Editing a nanobody against a DUF559 domain protein

The starting design is a nanobody (VHH) that sits against the helices and N-terminal loop of its target, a DUF559 domain-containing protein from Cytophagales.

Target sequence: MRRQPTLAEEVLWQHLRGNQTGLRFRRQHVIDRYIADFICLPAKLIIEVDRCYHSEPEQTAYDEGRTFDLATLGYTVLRFANEEVLHQTASVLARIRQHLP

Starting nanobody: EVQLVESGGGLVQPGGSLRLSCAASGFTVSDYFIAWFRQAPGKEREGVSGIFSKFGVIYYADSVKGRFTISSDNAKNTVYLQMNSLRPEDTAVYYCARHSLSSNEILGESAYDYWGKGTLVTVSS

Co-folded model of the target and the binder:
Amino acid sequence: MRRQPTLAEEVLWQHLRGNQTGLRFRRQHVIDRYIADFICLPAKLIIEVDRCYHSEPEQTAYDEGRTFDLATLGYTVLRFANEEVLHQTASVLARIRQHLP
Amino acid sequence: EVQLVESGGGLVQPGGSLRLSCAASGFTVSDYFIAWFRQAPGKEREGVSGIFSKFGVIYYADSVKGRFTISSDNAKNTVYLQMNSLRPEDTAVYYCARHSLSSNEILGESAYDYWGKGTLVTVSS
């Protein structure tokens, strides 16, 4: 069962969908034991959007373990705050583009 | 002063159509996610549809997909809800609301900081 999309996820998806970047992104894609918010398989790039700046120690450890596991599979993980996506959308897209061929 | 003024409600037979308008003032509608909510008698207010025209985002609750269409006319600073194939369960007061952009919920009522007074839609045989 997939969770409800967030506003920031919908905003970002509108810019990633339909080969607008030159490479195909998929959303809510299962990889290993994780679900990626967005993934570009050819570039081995995962994009994650979350809702807060502060990190609880438990959440930080989970995120670090997740990033490590995915890196062993060759994936780079970019994380953005919801506020970055909604208010600094151009900057978010520029960082994503830096990781694409 | 931020204001949202709904119009277009009325009485319609099942299967009929209505177009609701939300005229905004005090801000630019394209800079915000603007949504329609509705509240039927004895029920909680529920989100119906929303539009973030700046980003081309449109969202529909499952109960209205395929029957309702949201749009905006940014030159008139107005959002519309075209309601087709109306059913008795669509009877409600319909509200226009502006998303605060400080919450990530799309149709969660608490995510909205400004509300119109509502317009009544009655679908009755």
């Amino acid at each position: 069962m997939r969770r409800q999309p967030t506003l920031a996820e919908e905003v970002l998806w509108q810019h990633l969908r339909g080969n607008q970047t030159g490479l195909r992104f998929r959303r809510q894609h299962v990889i290993d034991r994780y679900i990626a918010d967005f993934i570009c398989l050819p570039a081995k790039l995962i994009i994650e959007v979350d809702r807060c700046y502060h990190s609880e120690p438990e959440q930080t450890a989970y995120d670090e373990g997740r990033t490590f596991d995915l890196a062993t599979l060759g994936y780079t993980v970019l994380r953005f705050a919801n506020e970055e996506v909604l208010h600094q959308t151009a900057s978010v897209l520029a960082r994503i583009r830096q990781h694409l061929p | 002063e931020v204001q949202l003024v709904e119009s277009g409600g009325g009485l319609v037979q099942p299967g009929g159509s209505l177009r609701l308008s939300c005229a905004a003032s005090g801000f630019t509608v394209s800079d915000y996610f603007i949504a329609w909510f509705r509240q039927a008698p004895g029920k909680e207010r529920e989100g119906v549809s929303g539009i973030f025209s700046k980003f081309g985002v449109i969202y529909y609750a499952d109960s209205v997909k395929g029957r309702f269409t949201i749009s905006s006319d940014n030159a008139k600073n107005t959002v519309y809800l075209q309601m087709n194939s109306l059913r008795p369960e669509d009877t409600a007061v319909y509200y226009c609301a502006r998303h605060s952009l400080s919450s990530n919920e799309i149709l969660g009522e608490s995510a909205y900081d400004y509300w119109g007074k509502g317009t009544l839609v009655t679908v009755s045989s």

All structures and binding effects here are computed predictions, and none is an experimental measurement. Residues are numbered sequentially along each chain, without an antibody numbering scheme.

Target Leu7 is surrounded by the binder's Phe33 in CDR1, Phe52 in CDR2, and His99 and Ile106 in CDR3. One helical turn along, target Val11 meets binder Phe52, Phe55 and Val57. Binder Tyr59 and Asn104 supply hydrogen bonds, and binder Leu101 rests on target His87. Each design is compared with the parent sequence, meaning the best so far, and every edit is on the binder.

1. Q: Does L101M help or harm predicted binding? A: It harms it. Binder Leu101, in CDR3, lies against target His87, but with methionine the complex has no reliable placement. A longer, more flexible side chain may fit this spot less well. The parent sequence stays.

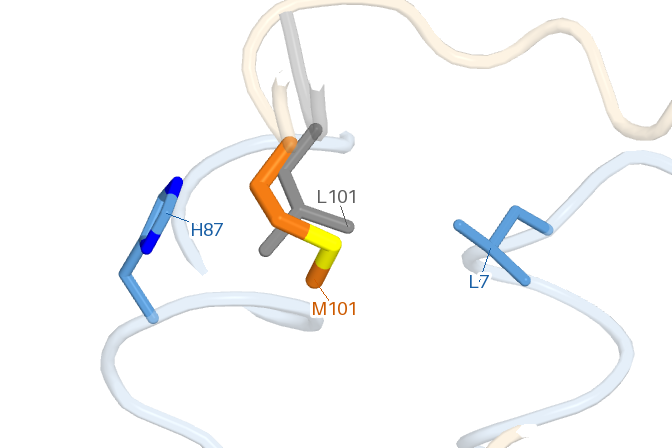
L101M near target Leu7 and His87, with the old side chain in gray, the new one in orange and target residues in blue. Each close-up shows one of several predicted models, with close polar atoms joined by dashes; the text counts only contacts that most of the models share.

2. Q: Is the effect of Y59V on modelled affinity enhancing, neutral or detrimental? A: Enhancing. Binder Tyr59, in CDR2, hydrogen-bonds to target Gln4, whereas the smaller valine makes no lasting contact. The contacts do not explain why giving up that bond helps. Y59V enters the parent sequence.

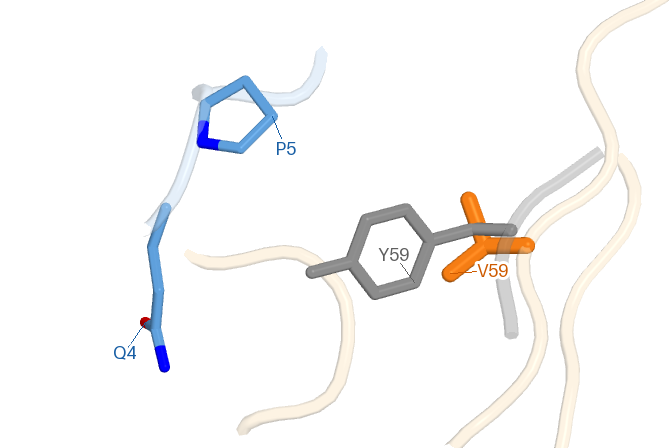
Y59V beside target Gln4 and Pro5.

3. Q: Is S103M likely to hurt the interaction with the target? A: Yes, it is predicted to. Binder Ser103, in CDR3, has no consistent target partner, yet methionine leaves the binding mode uncertain. No lost contact accounts for this, though the extra bulk might disturb the loop. Serine is kept.

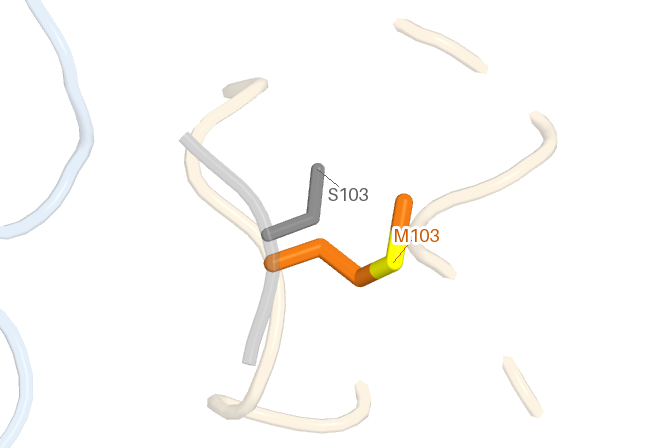
S103M, with no target residue near enough to be drawn.

4. Q: Does F55N+N104S help or harm binding in the model? A: It harms it. Binder Phe55 covers target Val11, His15 and Thr89. Binder Asn104 touches target Thr6 and Arg51, hydrogen-bonds to Asn82, and pairs backbone to backbone with Leu7. The design does not dock convincingly and is dropped. Both replacements are smaller and may fall short of their partners, but either could be responsible.

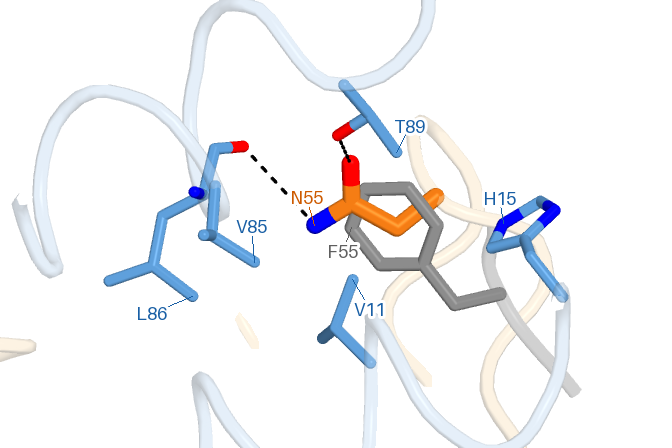
F55N among target Val11, His15, Leu86 and Thr89.

5. Q: How would you classify the effect of F52L+L101D on predicted affinity? A: Strongly detrimental. Binder Phe52 lies on target Leu7 and Val11, and binder Leu101 on target His87. Removing the ring and adding a short, charged side chain leaves no dependable complex. Poorer hydrophobic packing is plausible, although the two effects cannot be separated. Neither edit is kept.

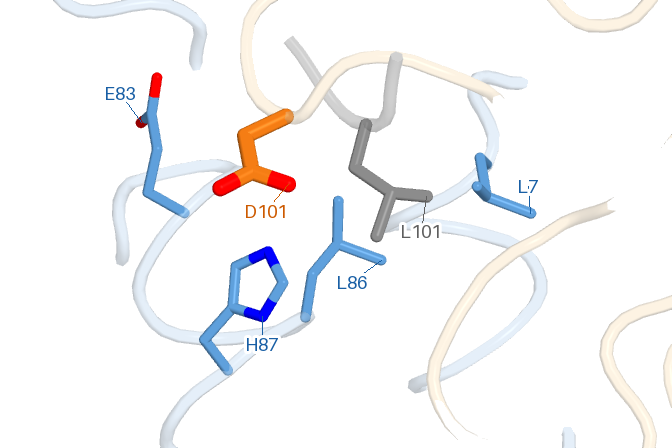
L101D with target Leu7, Glu83, Leu86 and His87.

6. Q: Would you expect F55I to hurt the interaction? A: Yes, predicted binding falls sharply. Binder Phe55 spans target Val11, His15 and Thr89, and with isoleucine the nanobody finds no clear position. Being hydrophobic is evidently not enough here. A side chain that branches next to the backbone may lack the reach or shape to bridge these residues. The parent sequence stands.

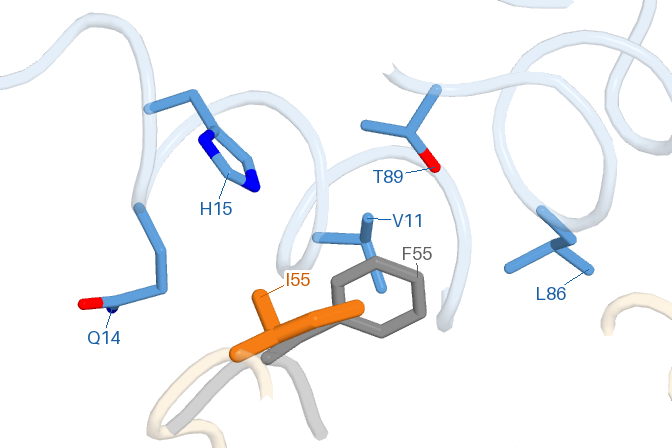
F55I facing target Val11, Gln14, His15, Leu86 and Thr89.

7. Q: Does F55Y+V57I+N104Q help or harm computed binding? A: It harms it greatly. In the parent sequence, Phe55 and Val57 share target Val11, while binder Asn104 bonds to target Leu7 and Asn82. Each edit slightly enlarges a residue already in contact, and no trustworthy arrangement results. Crowding is possible, but no single edit can be blamed. All three are discarded.

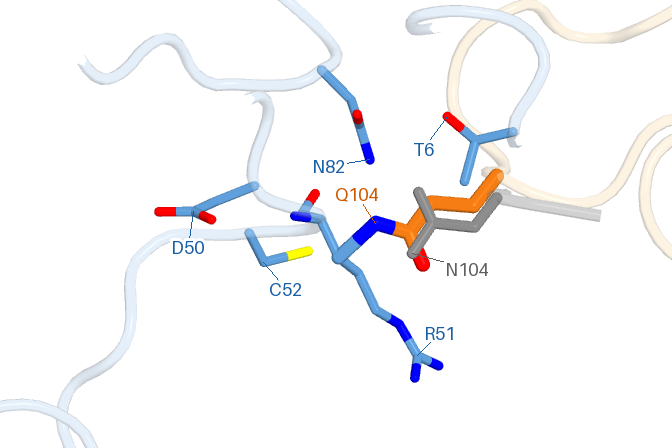
N104Q near target Thr6, Arg51 and Asn82.

8. Q: Is F52Y+L101G enhancing, neutral or detrimental for predicted affinity? A: Detrimental, by a wide margin. One edit adds a hydroxyl to the ring on target Leu7 and Val11, and the other removes the side chain on target His87. Glycine may also loosen CDR3, but the modelled complex is too uncertain to show which change matters. The parent sequence is unchanged.

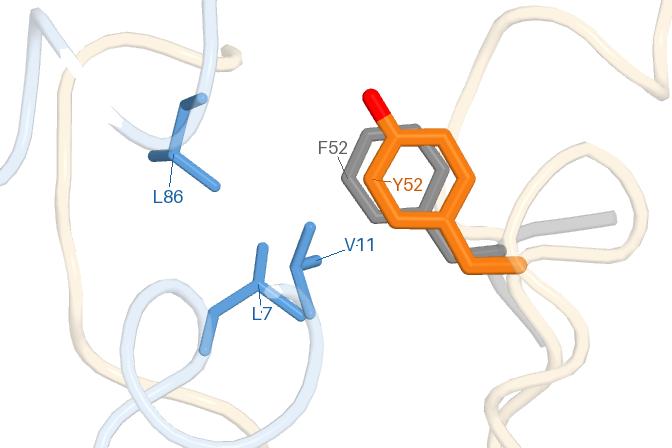
F52Y beside target Leu7, Val11 and Leu86.

9. Q: Is N104D likely to hurt the interaction? A: No, it is predicted to stay about the same. Aspartate has nearly the shape of asparagine, keeps the contacts with target Thr6, Leu7, Arg51 and Asn82, and adds a salt bridge to Arg51. The cost of stripping water from the charges may cancel their attraction. The parent sequence retains Asn104.

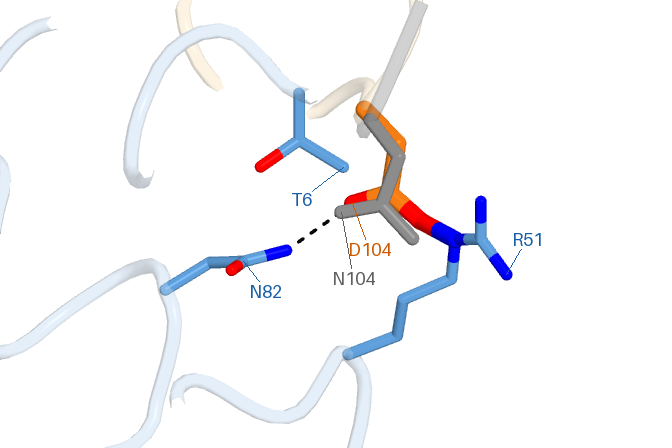
N104D with target Thr6, Arg51 and Asn82.

10. Q: Does G56A help or harm modelled binding? A: Neither, really. Binder Gly56, in CDR2, only grazes target Gln14, and alanine does likewise. There seems to be room for a methyl group but little for it to gain, so glycine stays.

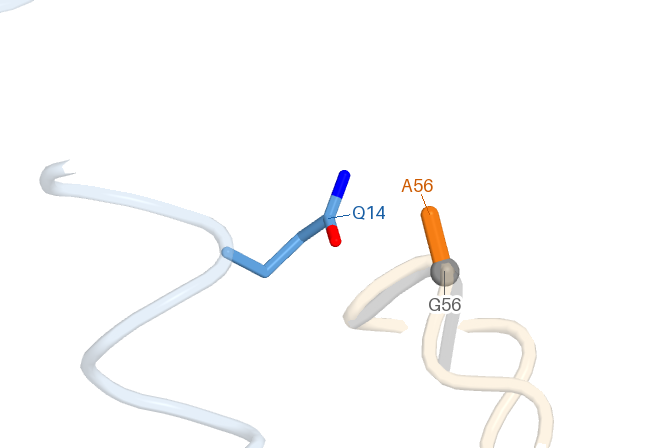
G56A next to target Gln14.

11. Q: How would you classify F52N+I106V for computed affinity? A: Severely detrimental. Binder Phe52 contacts target Leu7 and Val11, and binder Ile106 contacts target Thr6 and Leu7. With both shortened, and one made polar, no credible docking emerges. Together the edits probably thin the hydrophobic cover around target Leu7. Neither is carried forward.

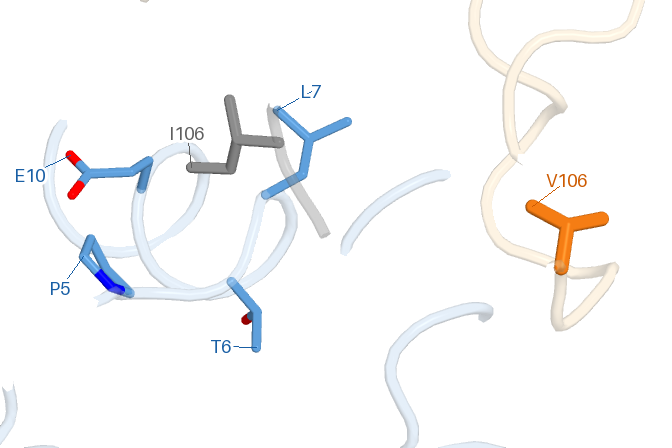
I106V laid onto the earlier design's pose, with target Pro5, Thr6, Leu7 and Glu10.

12. Q: Is F55Q likely to hurt the interaction? A: No, the prediction is that it helps. Glutamine still lies against target Val11, and it hydrogen-bonds to target His15 and Thr89, which phenylalanine only touches. Binder Phe52 loses its contact with target Leu7, yet the design improves. Glutamine may offer a mix of reach and polarity that isoleucine and the shorter asparagine lack. F55Q joins Y59V in the parent sequence.

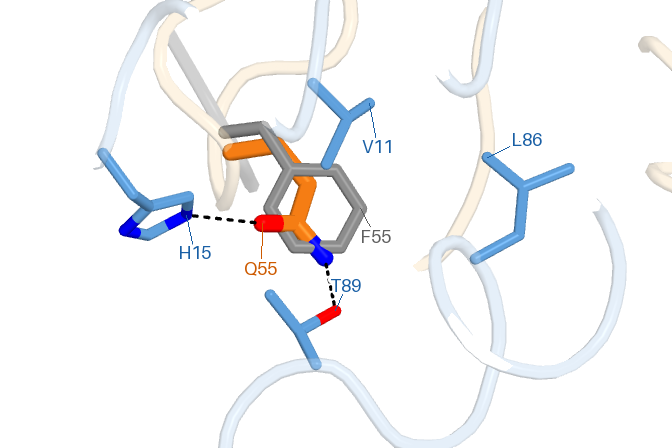
F55Q among target Val11, His15, Leu86 and Thr89.

13. Q: Does F33R help or harm predicted binding? A: It harms it badly. Binder Phe33 presses on target Leu7, and with arginine the complex is no longer well defined. A flexible, charged side chain is probably a poor substitute for a flat ring against leucine. Phe33 stays.

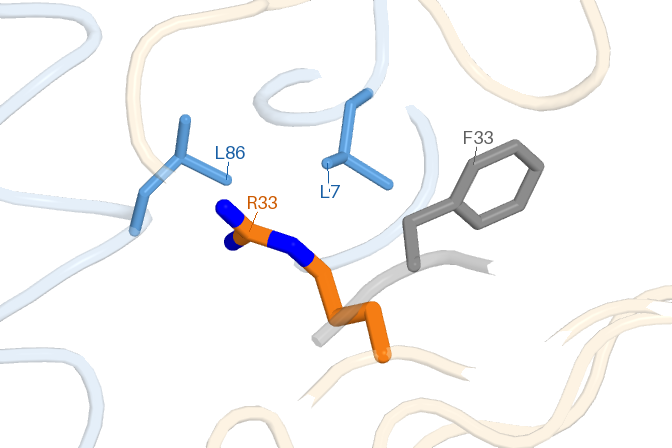
F33R near target Leu7 and Leu86.

14. Q: Is F52Y+N104D enhancing, neutral or detrimental for modelled affinity? A: Enhancing. Binder Tyr52 reaches target Leu7 as well as Val11, whereas Phe52 in the parent sequence reaches only Val11. Binder Asp104 gives up asparagine's hydrogen bonds and merely brushes target Thr6 and Leu7. Elsewhere, the backbones of binder Gly56 and Leu101 gain bonds to target Gln14 and Asn82 respectively, and Leu101 meets target Leu86, suggesting that the loops resettle. The neutral result for N104D in design 9 points toward tyrosine, but the parent sequence differs, so the credit stays with the pair. Both edits are carried forward.

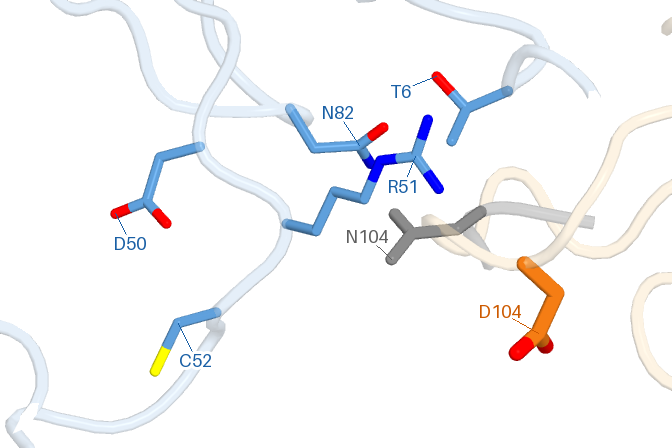
N104D beside target Thr6, Asp50, Arg51, Cys52 and Asn82.

15. Q: Would you expect Y52I+S103A+I106L to hurt the interaction? A: Yes, the predicted loss is large. Binder Tyr52 covers target Leu7 and Val11. Binder Ser103 now touches target Arg51 and Asn82 and bonds to the Arg51 backbone, while binder Ile106 lies along target Pro5, Thr6, Leu7 and Glu10. The edited nanobody has no secure placement. The missing ring, the missing serine hydroxyl or the shifted branch could each contribute, and the design is set aside.

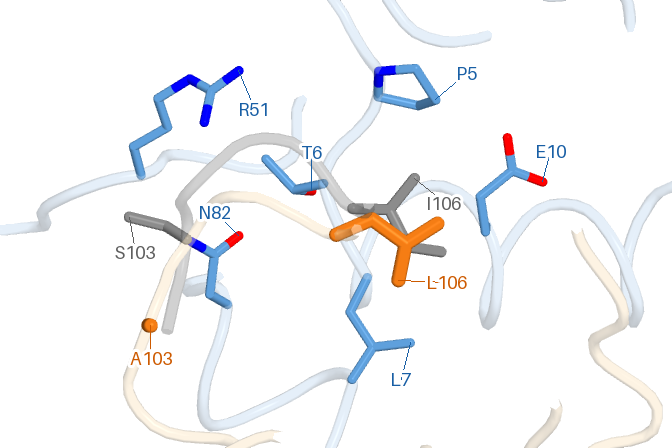
I106L and S103A with target Pro5, Thr6, Leu7, Glu10, Arg51 and Asn82.

16. Q: Does F33R+E105L help or harm computed binding? A: It harms it severely. In the parent sequence, Phe33 meets target Leu7 and binder Glu105 meets target Gln4, but the edited complex is too uncertain to read. F33R alone causes a large loss in design 13, so this says little about E105L. Neither edit is kept.

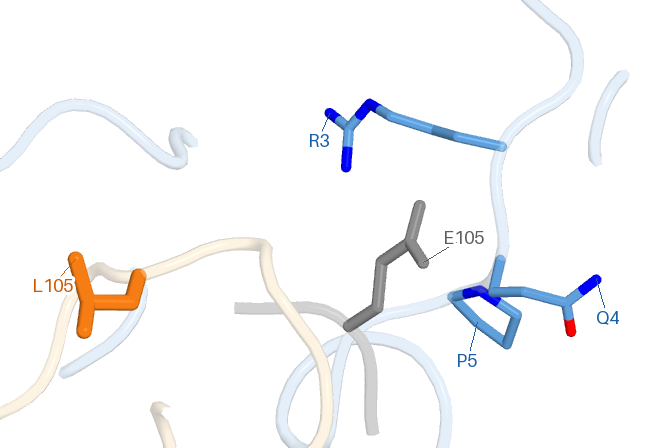
E105L laid onto the earlier design's pose, with target Arg3, Gln4 and Pro5.

17. Q: How would you classify V59Y+L101E+G108A for predicted affinity? A: Enhancing. Binder Val59 hardly reaches target Glu10, while the restored tyrosine lies against target Gln4, Pro5 and Glu10. Binder Glu101 keeps leucine's contacts with target Asn82 and Leu86 and adds a hydrogen bond to His87, a natural partner for a carboxylate. Binder Ala108 skims target Gln4, where glycine has no regular contact. Binder Gln55 also gains a bond to the backbone of target Leu86, while binder Ser103 and Ile106 let go of target Asn82 and Thr6 respectively. Tyrosine may suit this interface better than the starting one, but no edit is isolated. All three enter the parent sequence.

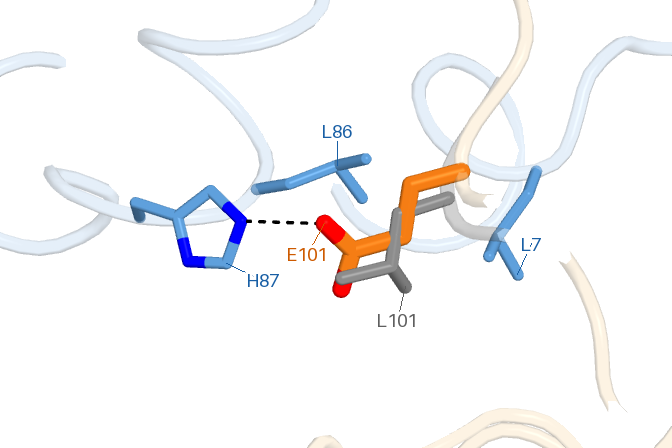
L101E near target Leu7, Leu86 and His87.

18. Q: Is F33L+V57P likely to hurt the interaction? A: Yes, modelled binding is much weaker. Binder Phe33 rests on target Leu7, and binder Val57 on target Glu10 and Val11. After the edits, no convincing complex forms. Leucine may cover less surface than the ring, and proline may distort the CDR2 backbone, but their shares are unknown. The parent sequence stays.

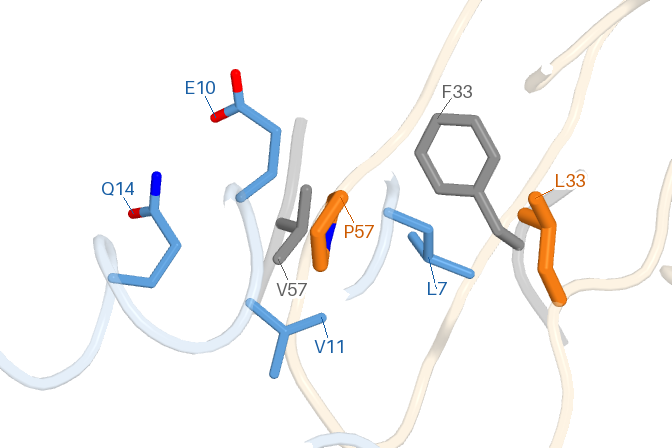
V57P and F33L with target Leu7, Glu10, Val11 and Gln14.

19. Q: Does D104V help or harm predicted binding? A: It harms it greatly. Binder Asp104 only lightly touches target Pro5, Thr6 and Leu7, yet valine leaves the nanobody's position unresolved. Such slight contacts do not explain the loss. Aspartate and asparagine both suit tight turns, so they may support a CDR3 shape that valine resists. Aspartate is retained.

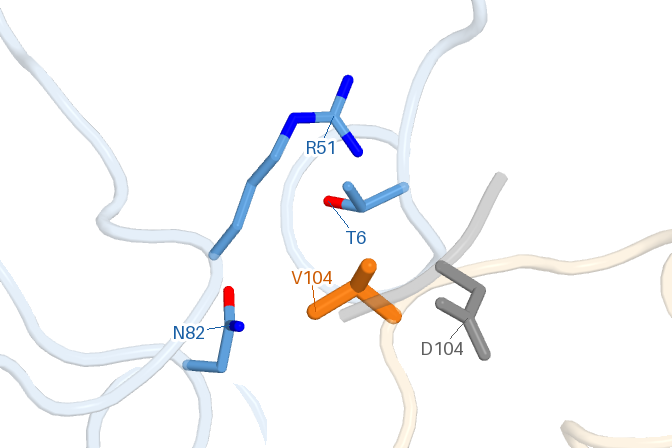
D104V beside target Thr6, Arg51 and Asn82.

The best overall is design 17, which is predicted to bind far better than the start and has a confidently modelled interface. It carries F52Y+F55Q+L101E+N104D+G108A, with position 59 back at its original tyrosine.

Final nanobody: EVQLVESGGGLVQPGGSLRLSCAASGFTVSDYFIAWFRQAPGKEREGVSGIYSKQGVIYYADSVKGRFTISSDNAKNTVYLQMNSLRPEDTAVYYCARHSESSDEILAESAYDYWGKGTLVTVSS

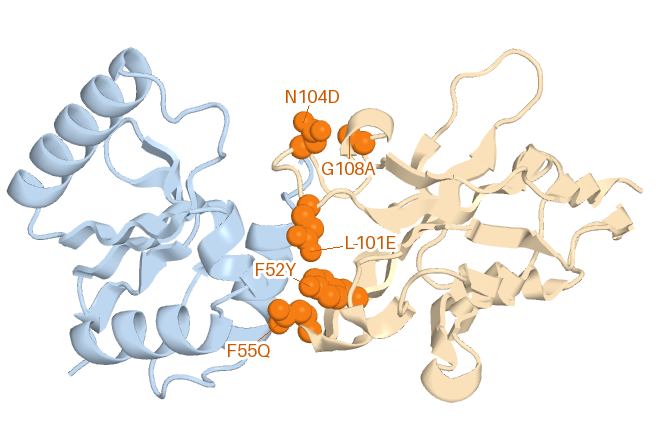
The whole final complex, with the target in pale blue, the binder in pale orange and side chains that differ from the start as orange spheres.

Against this target, the predictions favor close packing around Leu7 and Val11, bordered by hydrogen bonds. Binder Phe33, Tyr52, His99 and Ile106 enclose target Leu7, while binder Tyr52, Gln55 and Val57 cover target Val11. Aromatic rings appear preferred at binder positions 33 and 52, although the evidence at 52 comes only from combined edits.

At the border, the clearest preference is for glutamine at binder position 55, where it reaches target His15 and Thr89. Glutamate at binder position 101, facing target His87, and tyrosine at binder position 59 are favored as part of a group with Ala108. Small polar residues suit binder positions 103 and 104, and binder residues 105 to 107 hold the target's N-terminal loop through hydrogen bonds involving backbone atoms.

On the binder, the predictions argue against arginine at 33, isoleucine at 55, methionine at 101 or 103, and valine at 104, each of which does harm alone. They also advise care with CDR3 residues that make little contact, since replacing one can unsettle the whole modelled interface.